The target was the NUDIX family ADP-ribose pyrophosphatase YjhB from Roseobacteraceae.

Target sequence: MAVSYPRIGALAVVLDGDSVLLVRRAAHKPDAGLWGFPGGHVEPGETVHAAAARELLEETCLCATPVETLTHLDLIRHDAEGTLLFHYLLVAVRCATPVGTLAACDDAAEAAWHPVDHVLRGALPLSRDVDTVLRRALER

Starting nanobody, numbered sequentially along the chain: EVQLVESGGGLVQPGRSLTLSCAASGFTDDSYIMGWYRQAPGKQRELVAAIVKQKKVAADSVKGRFTISRDNAKNSIYLQMNSLRPEDTALYYCAAIDGFLGWLYWGQGTQVTVSS

Structure prediction before any mutation:
Amino acid sequence: MAVSYPRIGALAVVLDGDSVLLVRRAAHKPDAGLWGFPGGHVEPGETVHAAAARELLEETCLCATPVETLTHLDLIRHDAEGTLLFHYLLVAVRCATPVGTLAACDDAAEAAWHPVDHVLRGALPLSRDVDTVLRRALER
Amino acid sequence: EVQLVESGGGLVQPGRSLTLSCAASGFTDDSYIMGWYRQAPGKQRELVAAIVKQKKVAADSVKGRFTISRDNAKNSIYLQMNSLRPEDTALYYCAAIDGFLGWLYWGQGTQVTVSS
């Protein structure tokens, strides 16, 4: 029930012109209804780059090539009683040259390109640190 | 050296079937992602079907007509295309994402033409 060990997650950060690719989480998932980067667990034997590419395809039907690690985040959440609920090291990976036609797949309720200005302005209900990660991608 | 080689394309009449094959070589981890994309003239390349771990993903436009399968012993995937329509005419590409670098590889493509 309680988290025993930190887990590793990968996020796929895809930019196309002035837009960024985000997915909205399905109702039965953590962060339900919030927009965030495609992503999920790094599986045993998988690099963070490979996991980002895999999760991108699973959730959006797009393929893109991972090209660099942008940053990492510590996702640590406790309940009101102080019990650790989540502990993830999230690694954000910039993925370039998206190929395919965008469609929400697997666990995503919705997938869409959002104007970067819209995201940075806070016009969307965002998962934590989406704006921070996006700003790091834009500095590069 | 990683290679993806497609075969099985051709000219067929509407309503007929084709099977595409893609043989992969040079991968050290072939259990990841392999799939089929297609590109019709004047359109963007789109996902047709893929095998991601134990799950199959397919475009809505081909559900019920196309079936992807994989033979791990041969490092090959197949696309069974039934009830072909003129709208299925496209260059069909095998694609793979390796499990180490996450690199995206493409085959050269095989042409499928559906016409009377």

All complexes described here were modeled, so both structures and binding outcomes are predictions rather than measurements.

## Candidate 1: Ala58Tyr and Phe100Tyr

The binder's Ala58, in CDR2, had no steady target contact. Phe100, in CDR3, lay against target Thr47 and formed a backbone hydrogen bond to it. Compared with the starting nanobody, the Ala58Tyr/Phe100Tyr variant was predicted to bind tighter, and it became the parent sequence.

Tyr100 kept the same contacts, while Tyr58 found no steady partner. Elsewhere, binder Trp103 met target Thr65, and binder Arg45 lost a backbone hydrogen bond to target Gly100. These shifts did not clearly explain the gain.

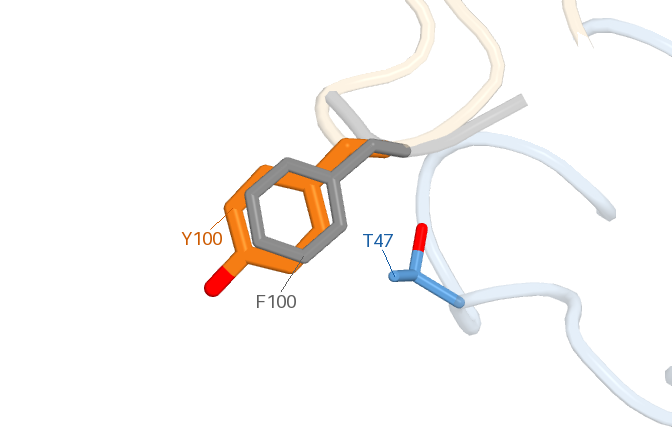
Phe100Tyr beside target Thr47, with the old side chain gray, the new one orange and the target blue. The close-ups each come from a single predicted structure, whose polar contacts are dashed; the discussion ignores those that don't recur across predictions.

## Candidate 2: Val52Asn and Lys53Asn

In CDR2, Val52 touched target Arg54 and Glu58, and Lys53 touched target Glu43 and Arg54. What was modeled here was asparagine at both positions, and it appeared to impair binding severely. The parent sequence was kept.

The variant could not be placed reliably on the target. Short, polar asparagines may have covered the hydrocarbon stem of target Arg54 poorly.

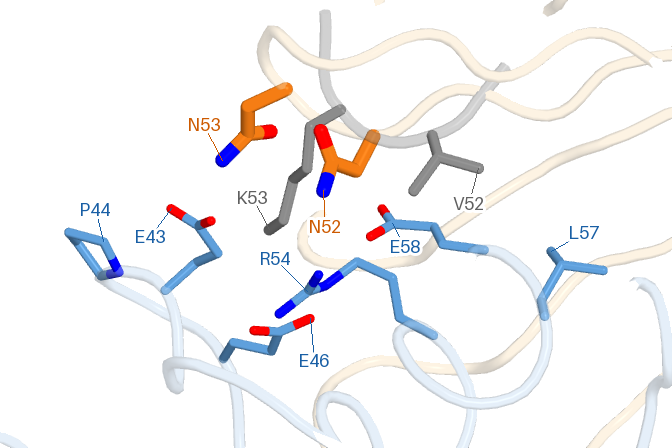
Val52Asn and Lys53Asn near target Glu43, Arg54 and Glu58.

## Candidate 3: Ile97Arg and Asp98Tyr

In CDR3, Ile97 rested on Ala53 of a target helix, and Asp98 grazed target Ala50. The predicted effect of Ile97Arg with Asp98Tyr was highly unfavorable for binding, and both were dropped.

No dependable binding arrangement emerged. A nonpolar alanine patch would plausibly suit isoleucine better than a long, charged arginine, although the bulky tyrosine could also have interfered.

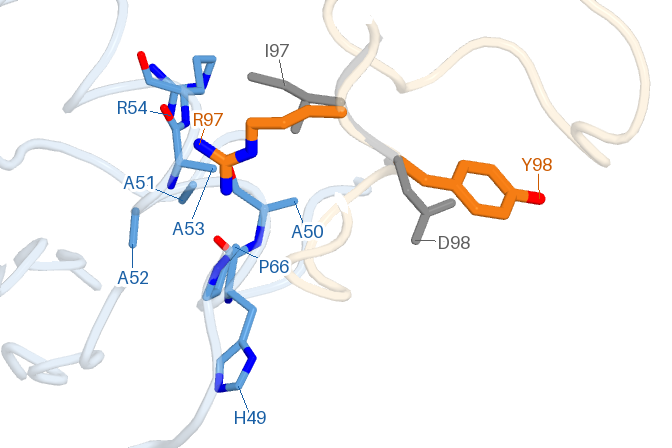
Ile97Arg and Asp98Tyr, laid onto the earlier design's pose, near target Ala50 and Ala53.

## Candidate 4: Lys53Arg and Val57Lys

In CDR2, Lys53 lay against target Glu43 and Arg54, while Val57 had no steady partner. Lys53Arg with Val57Lys made predicted binding stronger, and both entered the parent sequence.

Arg53 kept the packing despite sitting near the like charge of target Arg54. Lys57 reached target Glu58 and hydrogen-bonded to its backbone, while binder Lys55 lost its salt bridge to target Asp106. Lysine's reach toward an acidic region may have helped, but neither substitution was tested alone.

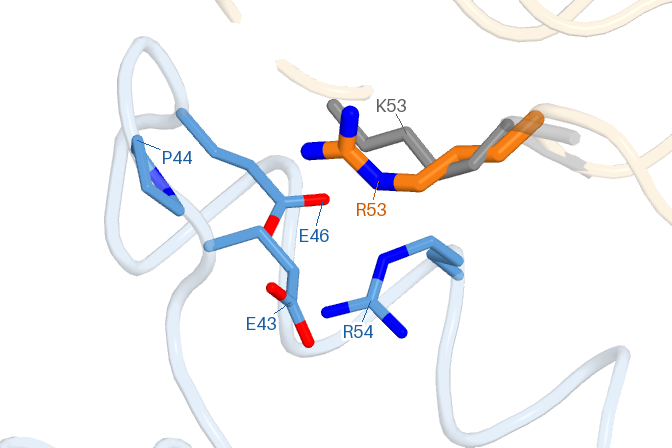
Lys53Arg near target Glu43, Pro44, Glu46 and Arg54.

## Candidate 5: Arg53Ile and Tyr100Asn

The binder's Arg53 touched target Glu43 and Arg54, and its Tyr100 covered target Thr47. Against the parent sequence, the Arg53Ile/Tyr100Asn variant was predicted to bind far more weakly and was discarded.

Ile53 kept the same neighbors. Asn100 retained the backbone hydrogen bond but no longer packed against target Thr47, and binder Leu47 lost contact with target Leu57. The missing ring was one plausible cause.

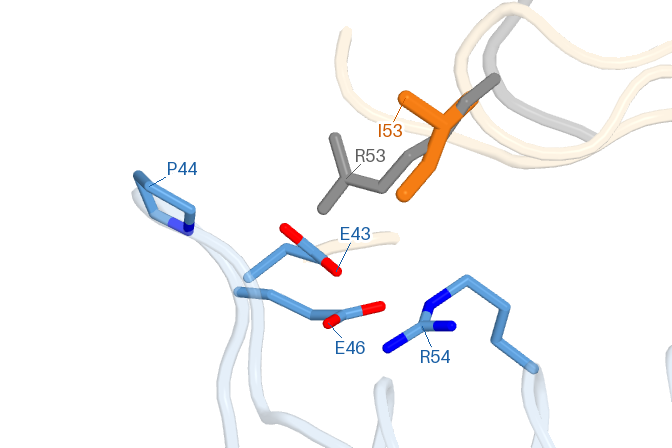
Arg53Ile near target Glu43 and Arg54.

## Candidate 6: Gly102Glu and Leu104Phe

In CDR3, Gly102 skimmed target His49, Ala50, Ala53, Ala64 and Pro66, while Leu104 rested on target Cys63. When Gly102Glu and Leu104Phe were modeled together, they appeared to impair binding greatly, and neither was retained.

The variant had no reliable placement. Both substitutions added bulk close to the target, so crowding was a reasonable inference.

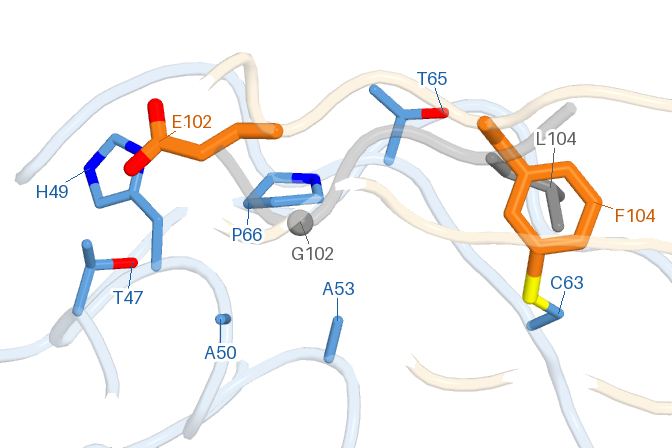
Gly102Glu and Leu104Phe near target His49, Ala50, Cys63 and Pro66.

## Candidate 7: Arg53Leu and Tyr100Ile

These substitutions again replaced the arginine beside target Glu43 and Arg54 and the tyrosine on target Thr47. Their computed effect was unfavorable for binding, though less so than in candidate 5, and the parent sequence stood.

Leu53 preserved the packing, and binder Arg45 gained a backbone hydrogen bond to target Thr101. Ile100 kept only its backbone bond to target Thr47, suggesting that hydrophobicity alone could not replace a broad ring.

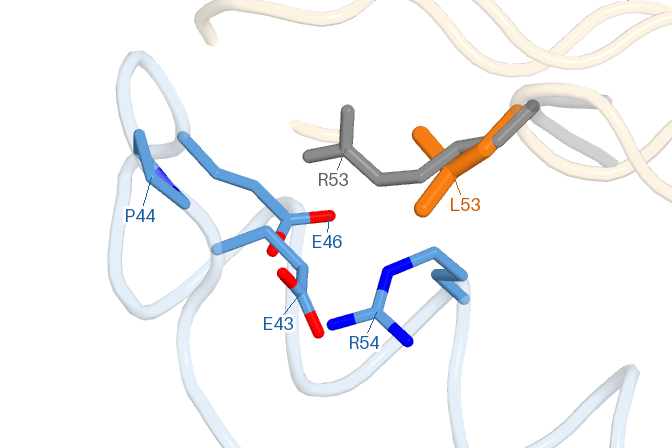
Arg53Leu near target Glu43 and Arg54.

## Candidate 8: Tyr100His and Gly102Gln

The binder's Tyr100 lay on target Thr47, and its Gly102 brushed the target surface around Ala50 and Pro66. Tyr100His with Gly102Gln made predicted binding much weaker, so the pair was rejected.

The complex was too uncertain for contacts to be read. Glutamine may have lacked room, and histidine's smaller, more polar ring may have been a poor substitute for tyrosine's.

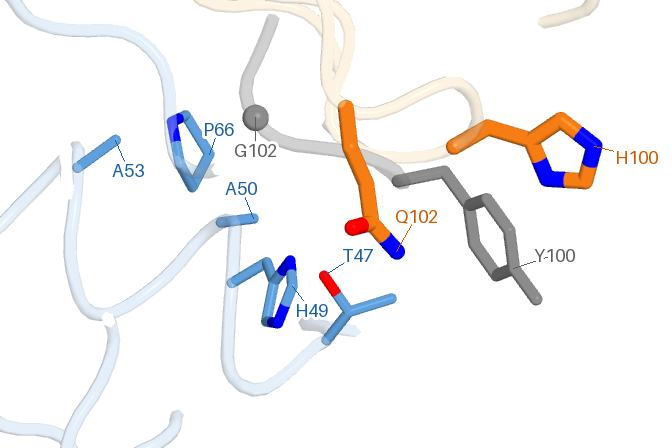
Tyr100His and Gly102Gln near target Thr47, His49, Ala50 and Pro66.

## Candidate 9: Gly102Asp and Trp103Tyr

Next to Gly102 and its light contacts around target Ala50, the binder's Trp103 leaned on target Thr65. The Gly102Asp/Trp103Tyr variant was predicted to bind far more weakly than the parent sequence, which stayed in place.

No trustworthy pose was found. Aspartate probably brought both bulk and a charge into a tight, largely nonpolar spot, where shedding its water would be costly.

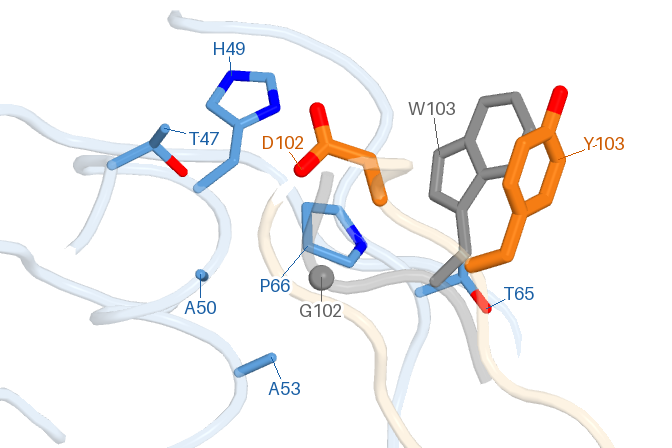
Gly102Asp and Trp103Tyr, laid onto the earlier design's pose, near target Ala50, Thr65 and Pro66.

## Candidate 10: Arg53Asn and Trp103Phe

The binder's Arg53 contacted target Glu43 and Arg54, and its Trp103 contacted target Thr65. The modeled change was Arg53Asn with Trp103Phe, and it appeared to impair binding sharply. It was not carried forward.

Asn53 only grazed target Glu43, Arg54 and Glu58, and Phe103 had no lasting contact. Both smaller side chains seemed to fall short of the target, though this pair could not show which loss mattered.

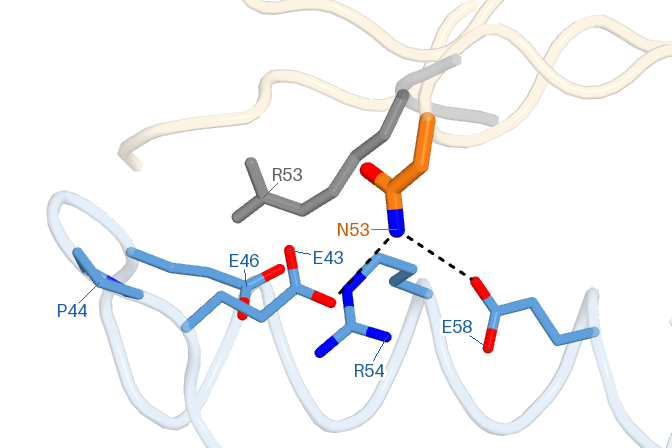
Arg53Asn near target Glu43, Arg54 and Glu58.

## Candidate 11: Gly99Arg and Gly102Ala

In CDR3, Gly99 lightly touched target Thr47 and Ala50, while Gly102 skimmed the adjoining patch. The predicted effect of Gly99Arg with Gly102Ala was strongly unfavorable for binding, and both glycines stayed.

Yet contacts were gained. Arg99 lay against target Gly45 and hydrogen-bonded to its backbone, and Ala102 pressed on target His49, Ala50 and Pro66. The contacts did not explain the loss; the loop may have needed glycine's small size or its unusual backbone angles.

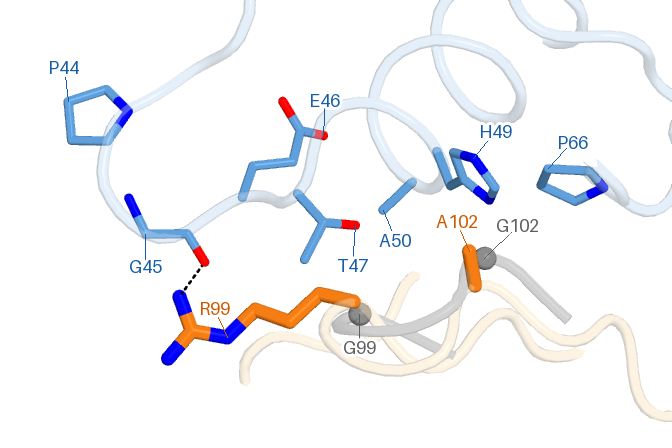
Gly99Arg and Gly102Ala near target Gly45, His49, Ala50 and Pro66.

## Candidate 12: Ser31Thr and Val52Phe

Ser31 in CDR1 had no steady contact, while Val52 in CDR2 touched target Arg54, Leu57 and Glu58. Ser31Thr with Val52Phe made predicted binding stronger, and this variant became the parent sequence.

Thr31 met target Gly45, and Phe52 spanned target Glu43 and Arg54. Binder Arg53 left target Arg54 and hydrogen-bonded to the backbone of target Pro44. Binder Ile33 reached target Leu57, and binder Arg45 gained a backbone hydrogen bond to target Thr101. Broader packing and less charge repulsion may both have contributed.

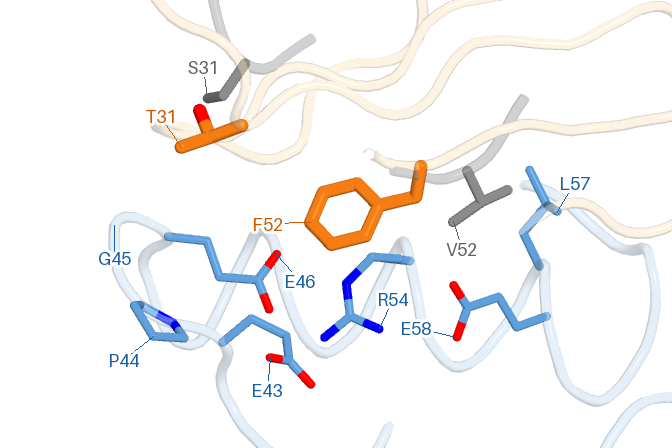
Ser31Thr and Val52Phe near target Glu43, Gly45 and Arg54.

## Candidate 13: Phe52Gly and Gly99Pro

The binder's Phe52 covered target Glu43 and Arg54, and its Gly99 now shared a backbone hydrogen bond with target Thr47. Relative to the parent sequence, the Phe52Gly/Gly99Pro variant was predicted to bind much more weakly and was set aside.

Gly52 made no steady contact, and Pro99, lacking an amide hydrogen, lost the backbone bond. CDR1 also lost its contacts with target Gly45 and Leu57. Either substitution could have loosened the fit.

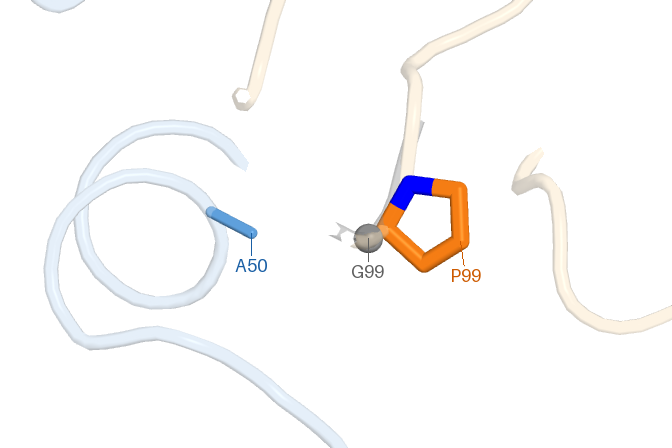
Gly99Pro beside target Ala50.

## Candidate 14: Leu101Thr and Gly102Val

In CDR3, Leu101 grazed target His49 and Pro66, and Gly102 skimmed target Ala50, Ala53, Ala64 and Pro66. Modeled together, Leu101Thr and Gly102Val appeared to impair binding heavily, leaving the parent sequence unchanged.

Thr101 had no steady partner, while Val102 pressed against target His49, Ala50 and Pro66. Binder Gly99 lost its bond to target Thr47, and packing on target Glu43 and Leu57 diminished. Valine may have wedged the surfaces apart.

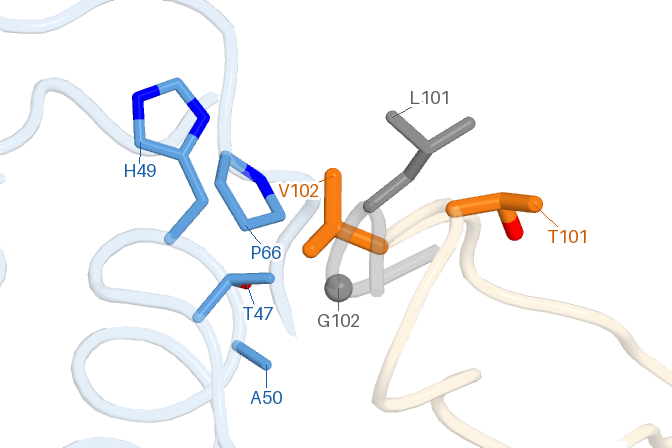
Leu101Thr and Gly102Val near target Thr47, His49, Ala50 and Pro66.

## Candidate 15: Lys55Arg and Trp103Ala

Lys55 in CDR2 formed a salt bridge with target Glu58, while Trp103 in CDR3 by now only brushed target Thr65. The predicted effect of Lys55Arg with Trp103Ala was favorable for binding, and both were carried forward.

Arg55 formed salt bridges with target Glu43 and Glu58, despite the nearby positive charge of target Arg54. Its broad guanidinium group probably suited this acidic pair. Binder Ile33 gained contact with target Glu58, and binder Lys57 lost its backbone bond there but settled against target Asp106. Ala103 made no steady contact, suggesting that the tryptophan had been dispensable in this setting.

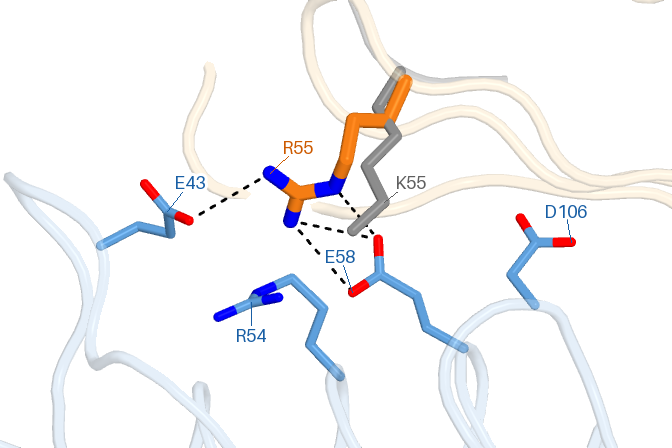
Lys55Arg near target Glu43, Arg54, Glu58 and Asp106.

## Candidate 16: Phe52Val and Gly99Ala

The binder's Phe52 lay across target Glu43 and Arg54, and its Gly99 bonded to the backbone of target Thr47. Phe52Val with Gly99Ala made predicted binding far weaker, and neither was kept.

Val52 packed only against target Arg54, Ala99 lost the backbone bond, and binder Thr31 left target Gly45. A new salt bridge from binder Arg53 to target Glu43 apparently could not make up for the poorer fit.

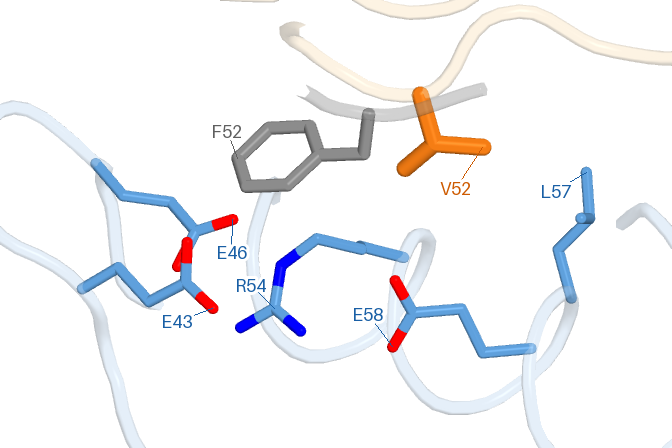
Phe52Val near target Glu43, Arg54 and Glu58.

## The best design and what the predictions favored

Candidate 15 was the best overall, with a confidently modeled interface and far better predicted binding than the start. It carried Ser31Thr, Val52Phe, Lys53Arg, Lys55Arg, Val57Lys, Ala58Tyr, Phe100Tyr and Trp103Ala.

Final sequence: EVQLVESGGGLVQPGRSLTLSCAASGFTDDTYIMGWYRQAPGKQRELVAAIFRQRKKYADSVKGRFTISRDNAKNSIYLQMNSLRPEDTALYYCAAIDGYLGALYWGQGTQVTVSS

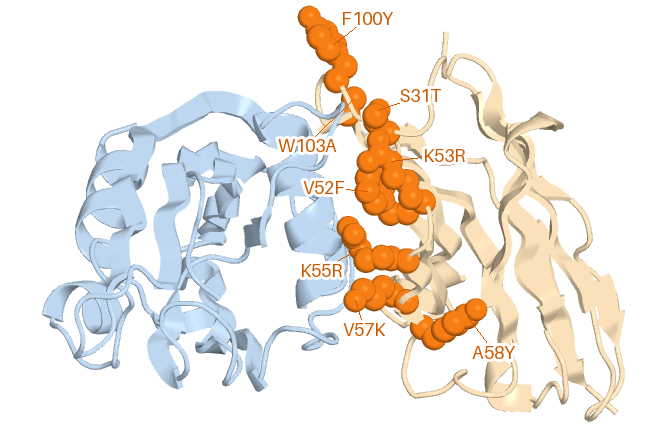
The final complex, with the target pale blue, the binder pale orange and side chains that differ from the start as orange spheres.

Because substitutions came in pairs, the preferences at single positions were inferences. In CDR2, the predictions favored phenylalanine at 52, over target Glu43 and Arg54. They also favored long, positive side chains at 53, 55 and 57, facing the target's Pro44 backbone and its acidic Glu43, Glu58 and Asp106.

In CDR3, they favored tyrosine at 100 on target Thr47, aliphatic residues at 97 and 104 on target Ala53 and Cys63, and glycine at 99 and 102. The binder's Thr31 and its unvaried Ile33, Tyr37, Arg45, Leu47 and Trp106 completed the interface, while position 103 needed no large side chain.

The predictions argued against shrinking binder positions 52, 53 or 100, or adding charge and bulk at 97 and 98. Above all, they disfavored replacing Gly99 or Gly102: every candidate that did so was predicted to bind far worse, even when the new side chain added contacts.